Biochemist: Which surface does this minibinder cover on its target, a ChsH2 C-terminal OB-fold domain-containing protein from Alphaproteobacteria?

The target sequence is: MTETVTPVRNRLNEAFWEGAERGQLVLPHCHDSGRAFWPPSPISPFTGGAVDWRQCDPAGRVESLIVYRRAFQQSFAHLIPYGIALVALDAGLRLMVHVENPDDAGAPCVGAAVTVGFRAILPDSMPLPVISNPI

The 71-residue starting binder is: GETEYYYFTIYQNGKKYDAVLEVDEDFFKQNGTFSESATTIDTGEPLSVSIEKEDEDDYPYFAIYVDDLDQ

A model of the two together, with the target as the first chain:
């Protein structure tokens, strides 16, 4: 039996995945301070105040990278080798994103400047956050 | 359940770790933070790692970090 892992979409993260479907990085921001944050919360973790869901600058830098060389589940077998990068966004928060073909010569590495985008990595699933080399 | 072997490379704090993790096939169906001992491929020595798998609410992937807490 083949299992497909898909993102869980719920009331707290719905705006993120709606943004992903449009190719936009949409994150919760503290209304009063303008700071983006993750994970989502109905109130600001900084002030206890209102939260604005809006597009965040997708530019950032790779702080760490994990390369998986054997799938954790059979449904990921066609993706190996793939990576998960911790990206420090210029906006000041960190986001884990998918890295396609991390062994390729042009693949993002630790310290690289990158842009977070979205791609349909898994069949019949929402687009996932991914990084690519800056061009 | 069946035993699975997961090979991975971690780039963390300016270091590169090539390792293998041996776990039961149902291990990654759990959520939470778990400490495990992987085996470094070059030396066969144990490598302590933390595995974070949140509920499905944020990302479909889980993270593996080397437990190097001297920083």
């Amino acid at each position: 039996m083949t299992e497909t892992v898909t993102p869980v979409r719920n009331r707290l993260n719905e705006a993120f995945w709606e943004g992903a479907e449009r190719g936009q990085l949409v994150l919760p921001h503290c209304h009063d301070s303008g700071r983006a944050f993750w994970p989502p919360s109905p109130i600001s973790p900084f002030t206890g105040g209102a939260v604005d869901w809006r597009q965040c600058d997708p530019a950032g830098r790779v702080e760490s990278l994990i390369v998986y060389r054997r799938a954790f589940q059979q449904s990921f077998a066609h993706l190996i080798p793939y990576g998960i990068a911790l990206v420090a966004l210029d906006a000041g928060l960190r986001l884990m994103v998918h890295v396609e073909n991390p062994d390729d010569a042009g693949a993002p590495c630790v310290g690289a400047a990158v842009t977070v985008g979205f791609r349909a990595i898994l069949p019949d699933s929402m687009p996932l956050p991914v990084i690519s080399n800056p061009i | 359940g069946e035993t699975e072997y997961y090979y991975f490379t971690i780039y963390q704090n300016g270091k590169k770790y090539d390792a293998v993790l041996e776990v039961d096939e149902d291990f990654f169906k759990q959520n939470g933070t778990f400490s495990e001992s992987a085996t470094t491929i070059d030396t066969g020595e144990p490598l302590s790692v933390s595995i974070e798998k949140e509920d499905e609410d944020d990302y479909p992937y889980f993270a593996i970090y080397v437990d190097d807490l001297d920083q």

Structural biologist: The site is a patch of beta strands with neighbouring loops and helices, rich in hydrophobic side chains. Every structure and binding outcome here is computed rather than measured. The starting design, our first running best, has no reliably predicted placement on the target.

Biochemist: True or false: the mutations Y5D+E56R would cost the binder some of its binding.

Structural biologist: False; predicted binding stays about level, and we keep the start. Strand 1 trades a ring for an acid and a loop reverses a charge, but the binder still finds no definite position.

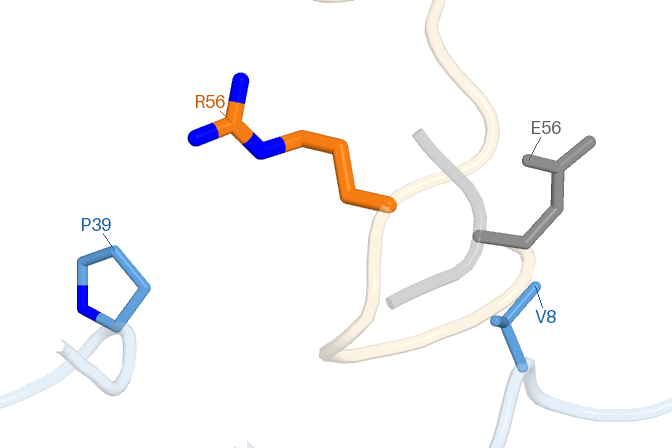
Binder mutation E56R, with the old side chain gray, the new one orange, and target V8 and P39 blue. Throughout, dashed lines are the polar contacts of just the one model drawn; the text goes by what most predictions agree on, which may be fewer bonds.

Biochemist: Would E56F+Y65F hurt how it sticks?

Structural biologist: No, likely no real effect in the predictions, so neither is kept. Removing a loop charge and a strand 5 hydroxyl makes the binder greasier without settling where it sits.

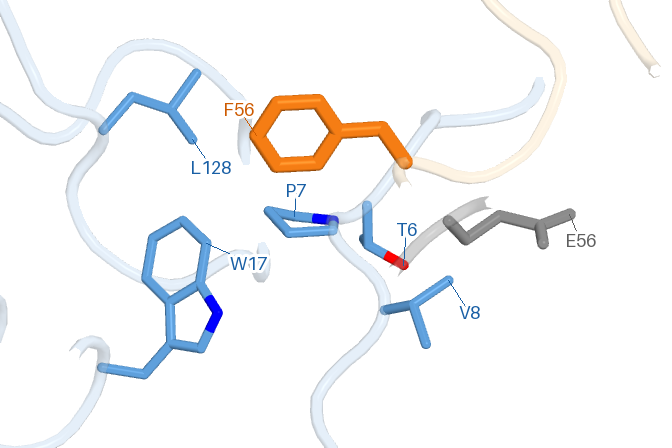
E56F with target T6, P7, V8, W17 and L128.

Biochemist: What does T9S+F62Y do to affinity?

Structural biologist: Reduces it, as modelled. Strand 1 loses a methyl group and the loop ring at 62 gains a hydroxyl. The placement remains uncertain, and I cannot separate the two effects.

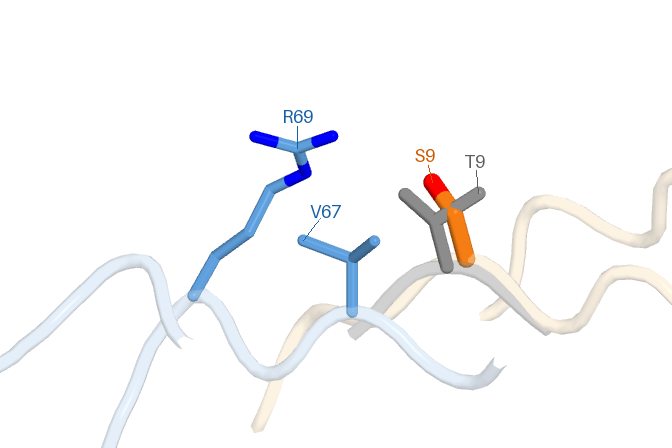
T9S with target V67 and R69.

Biochemist: Summarise the binding consequence of Y61W.

Structural biologist: Reduced predicted binding. This loop position gets a larger ring and loses its hydroxyl. Either could matter, but there are no dependable contacts to tell us.

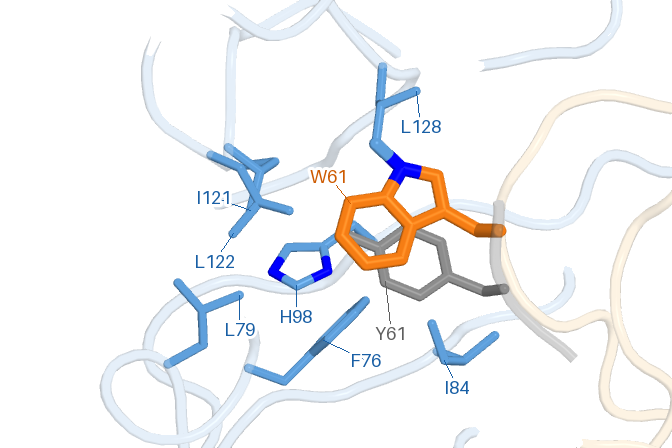
Y61W with target residues including F76, I84, H98 and L128.

Biochemist: Quick check on Y11W: gain, loss, or wash?

Structural biologist: A predicted loss. It is the same ring enlargement, now in strand 1, and again the complex is too uncertain to supply a reason.

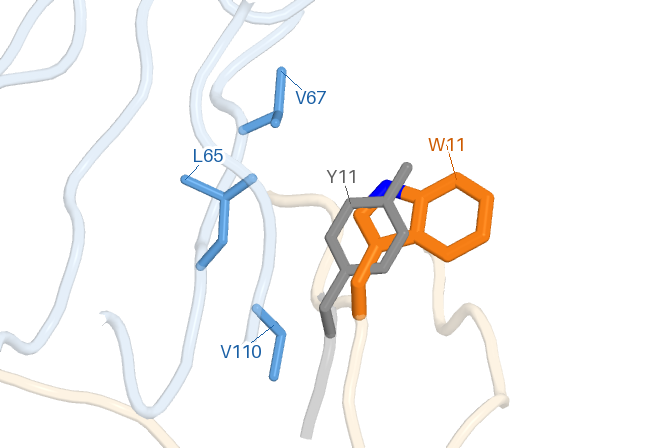
Y11W with target L65, V67 and V110.

Biochemist: Relative to the running best, is the T9I+P60I variant tighter or looser?

Structural biologist: Looser, by prediction. Strand 1 gives up a hydroxyl, and a loop loses the proline that restricts its backbone. Neither isoleucine finds a partner I can trust.

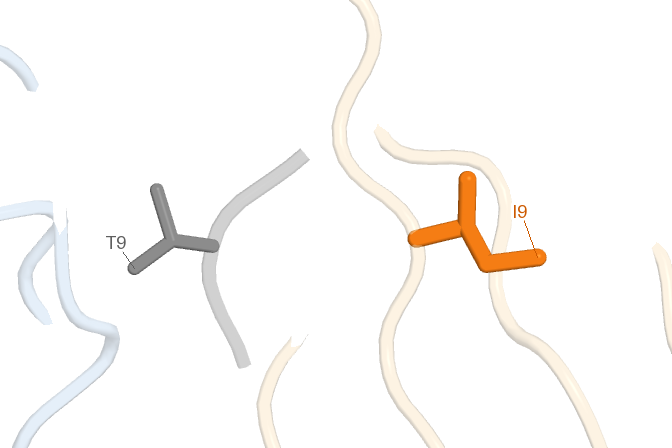
T9I, with the old binder laid onto the new pose and no target residue near enough to draw.

Biochemist: True or false: E56D+F62R would cost some binding.

Structural biologist: True, a loss is expected. One loop acid gets shorter, and a hydrophobic ring becomes a flexible, positive side chain. With the docking unresolved, the cause stays open.

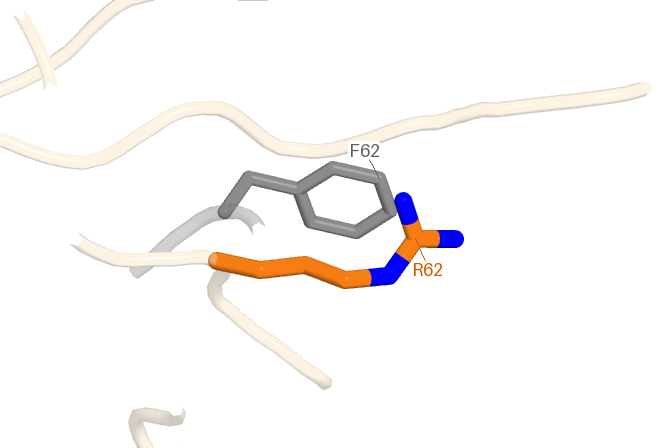
F62R, with the old binder overlaid on the new pose and no target residue within drawing range.

Biochemist: Would D57K+F62V hurt?

Structural biologist: Yes, it's predicted to hurt. The loop reverses its charge at 57 and takes a small branched side chain at 62. No clear binding mode emerges, and either mutation could be responsible.

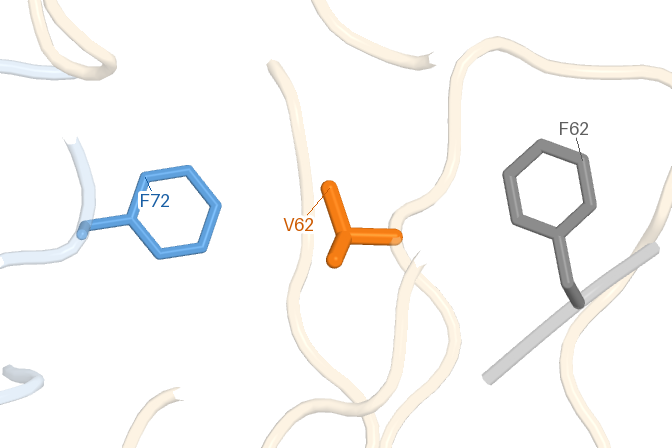
F62V with target F72, the old binder laid onto the new pose.

Biochemist: What does I64T do to affinity?

Structural biologist: Lowers the computed affinity. Threonine keeps the branching that suits strand 5 but is smaller and more polar. Lost hydrophobic surface is a possible reason, though no reliable contact confirms it.

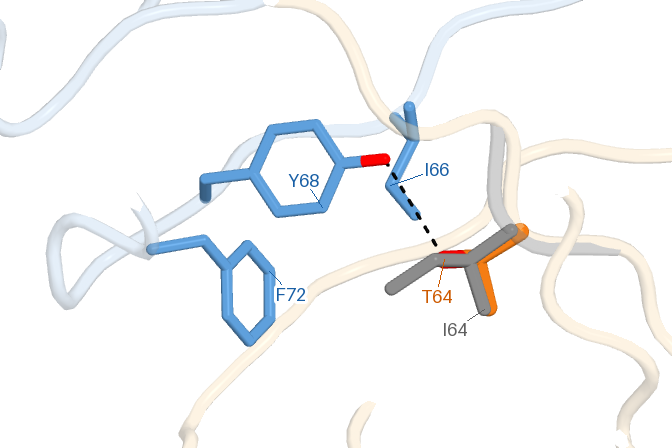
I64T with target I66, Y68 and F72.

Biochemist: Sum up the D57Y variant.

Structural biologist: Essentially unaltered predicted binding, so it is not kept. An aromatic ring in place of this loop acid leaves the binder's position as ambiguous as before.

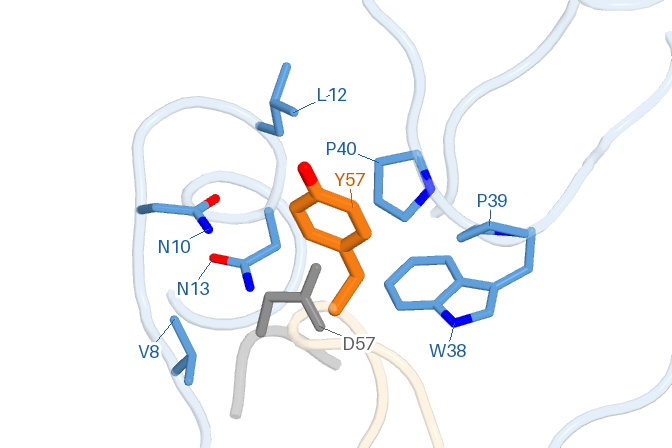
D57Y with target residues including V8, N13 and W38.

Biochemist: And K29Y: gain, loss, or wash?

Structural biologist: A computed loss, so the start remains the running best. Helix 1 exchanges a positive charge for a ring, with no credible interface to explain the drop.

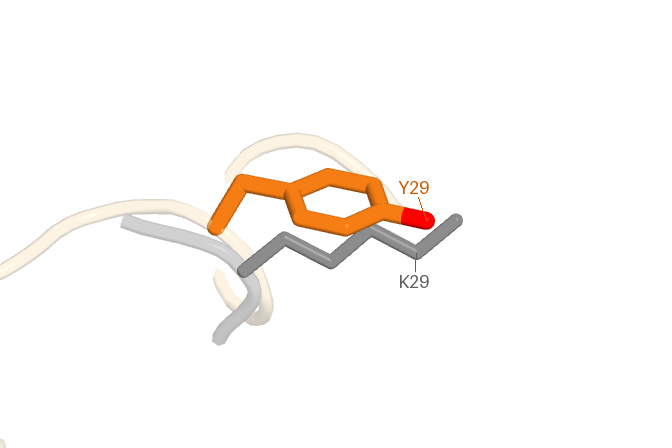
K29Y, with the old binder superimposed on the new pose and no target residue close enough to show.

Biochemist: Is F62I tighter or looser than the running best?

Structural biologist: Far tighter in the prediction, and it becomes the running best. The binder now has a defined position, with I62 resting against target Q73 and its backbone hydrogen bonding to target Y68. Phenylalanine has the same backbone groups, so I infer that isoleucine's branched shape fits better or helps orient the loop. Valine is branched too, but it is smaller, and its loss came together with D57K.

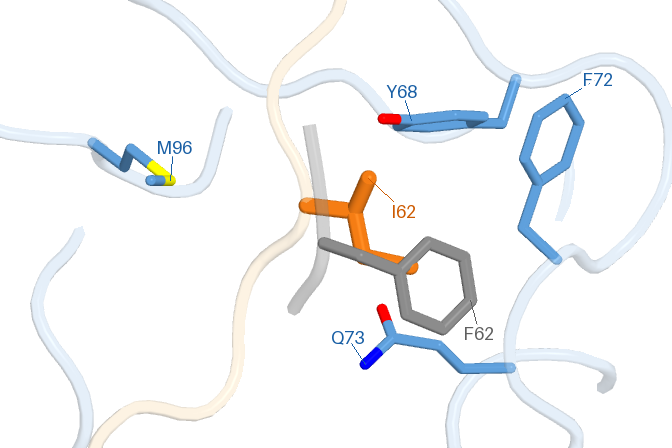
F62I with target Y68, F72, Q73 and M96.

Biochemist: True or false: adding A38T+Y65F would cost some binding.

Structural biologist: True, a large predicted loss, and the placement turns uncertain again. Binder A38, in strand 3, has no consistent target partner, while Y65 lies against target L86. The hydroxyl at 65 may matter, or threonine may disturb the binder's fold. The earlier neutral pair containing Y65F cannot decide this, since it had no defined interface to lose.

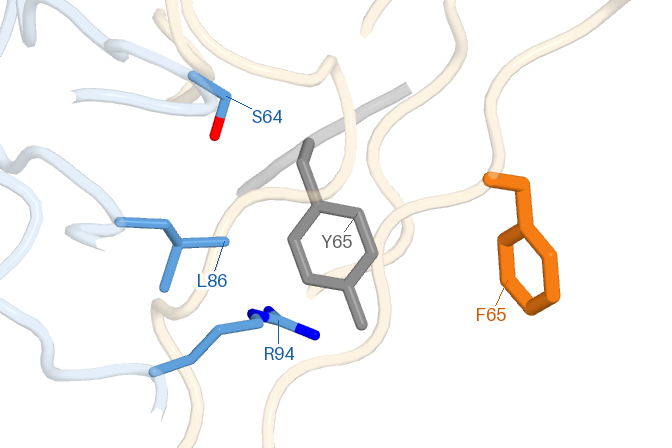
Y65F with target S64, L86 and R94, the variant laid onto the earlier design's pose.

Biochemist: Would E56Y+A63L hurt how it sticks?

Structural biologist: Yes, it's predicted to hurt badly. Binder position 56 moves from target V5 to P39, while 63, in strand 5, still meets target L86 and M96. Binder P60 picks up target F76, but Q12 leaves target S64, E54 loses its hydrogen bond to target W38, and D57 its backbone pairing with target V8. Either larger side chain could be displacing the loop.

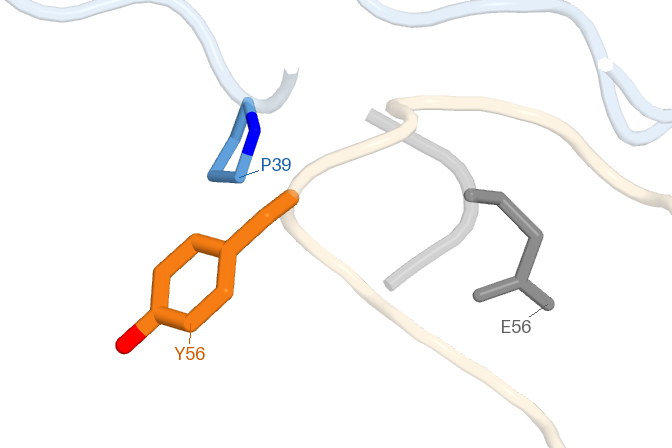
E56Y with target P39, the old binder laid onto the new pose.

Biochemist: What does Y5D+I41T do to affinity?

Structural biologist: Raises it, as modelled, and both join F62I in the running best. Binder position 5 keeps its backbone hydrogen bond to target R70, and loop position 41 has no lasting target contact before or after. The new packing is elsewhere: binder Y6 on target A71, and binder L21 and V23 on target F72. An acid may suit the neighbourhood of R70, but D5 shows no salt bridge, and neither mutation can take sole credit.

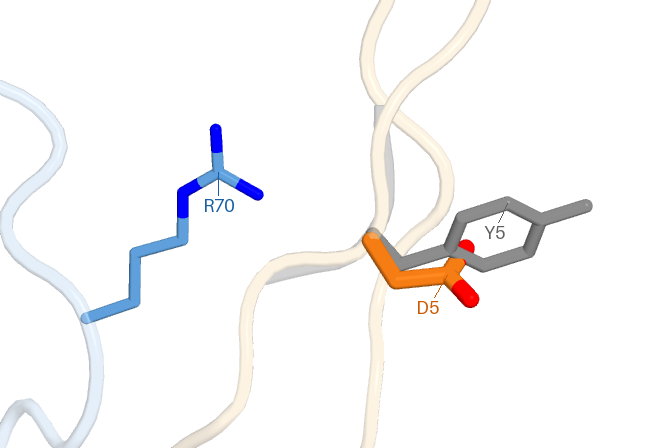
Y5D with target R70.

Biochemist: Summarise the consequence of E54Y+I64W.

Structural biologist: Greatly reduced predicted binding. Binder position 54 loses its hydrogen bond to target W38 with nothing in return. Where I64 touches target I66 and F72, tryptophan spreads over target S64, L65, I66, I84 and A85. Binder Y7 loses its hold on target R69 and R70, and Y11 leaves target V67. New contacts, including a salt bridge from binder E25 to target R70, do not compensate. The bulky ring may pry at the strand pairing, though E54Y could contribute too.

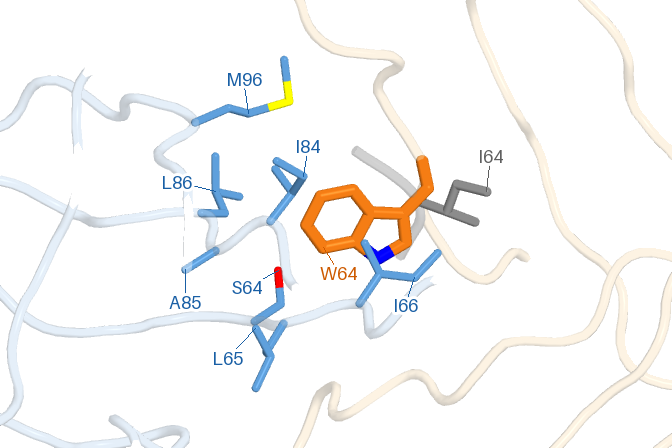
I64W with target residues including S64, L65, I66, I84 and A85.

Biochemist: Quick check on I62A: gain, loss, or wash?

Structural biologist: A large predicted loss. The defined placement disappears, along with the contacts to target Y68 and Q73. Simply removing the original ring is therefore not enough, which suggests that isoleucine's own bulk and shape matter.

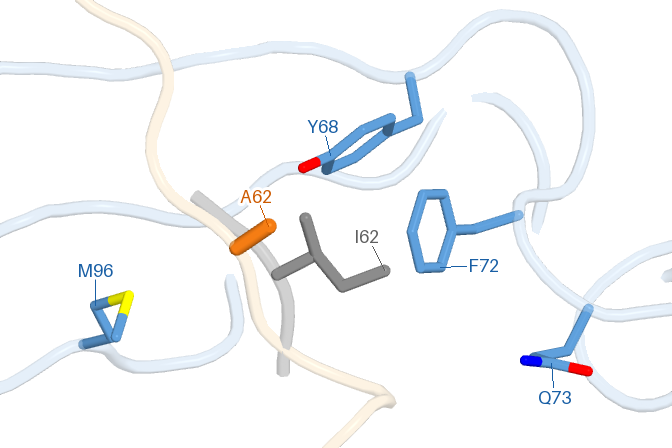
I62A with target Y68, F72, Q73 and M96.

Biochemist: Against the running best, is F28I tighter or looser?

Structural biologist: Looser, by prediction. Binder F28 reaches from helix 1 to target F72, and isoleucine does not sustain that contact. Binder L21 also leaves F72, while D5 and Y7 lose backbone hydrogen bonds to target R70. I infer that ring-to-ring packing helps hold this target loop against the binder.

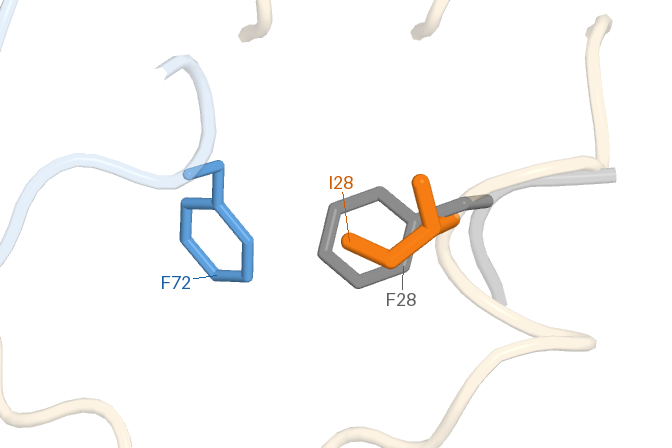
F28I with target F72.

Biochemist: Which design is best overall?

Structural biologist: The one carrying Y5D+I41T+F62I, with a confidently modelled interface and far better predicted binding than the start.

Its sequence is: GETEDYYFTIYQNGKKYDAVLEVDEDFFKQNGTFSESATTTDTGEPLSVSIEKEDEDDYPYIAIYVDDLDQ

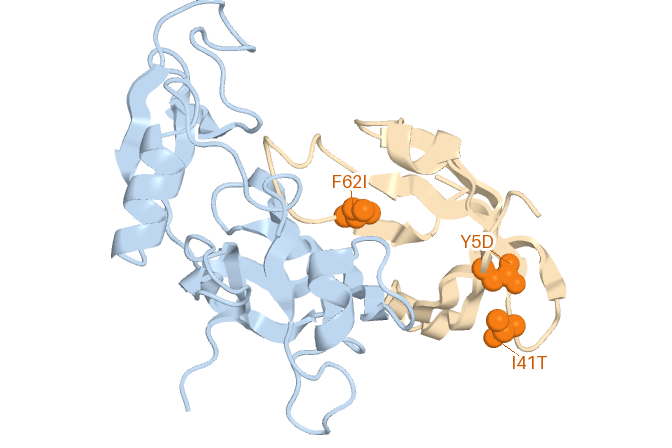
The whole final complex, target pale blue and binder pale orange, with side chains that differ from the start as orange spheres.

Biochemist: So what does this target want from a binder?

Structural biologist: Most clearly, the predictions favor isoleucine at binder position 62, beside target Y68 and Q73. Next to it, two tyrosines combine packing with hydrogen bonds to the target backbone: Y59 covers target F16, W38, M96 and P129, and Y61 a patch including target F76, I84, H98 and L128. Binder E54 and D57 tie that loop to target W38 and V8.

The favored design also pairs strands, with the backbones of binder Y7, T9 and Y11 bonding along target L65, V67, R69 and R70, and the acid of binder E4 forming a salt bridge to R70. Hydrophobic binder residues Y6, L21, V23, F27, F28 and I64 gather around target F72, while A63 and Y65 cover target L86. Many of these are modelled contacts that no variant tests alone.

As for what to avoid, the predictions disfavor alanine or phenylalanine at binder position 62, tryptophan at 11 or 61, threonine at 64, tyrosine at 29, and isoleucine replacing the ring at 28. Extra bulk at 63 or 64 also looks risky, though that evidence comes from paired mutations.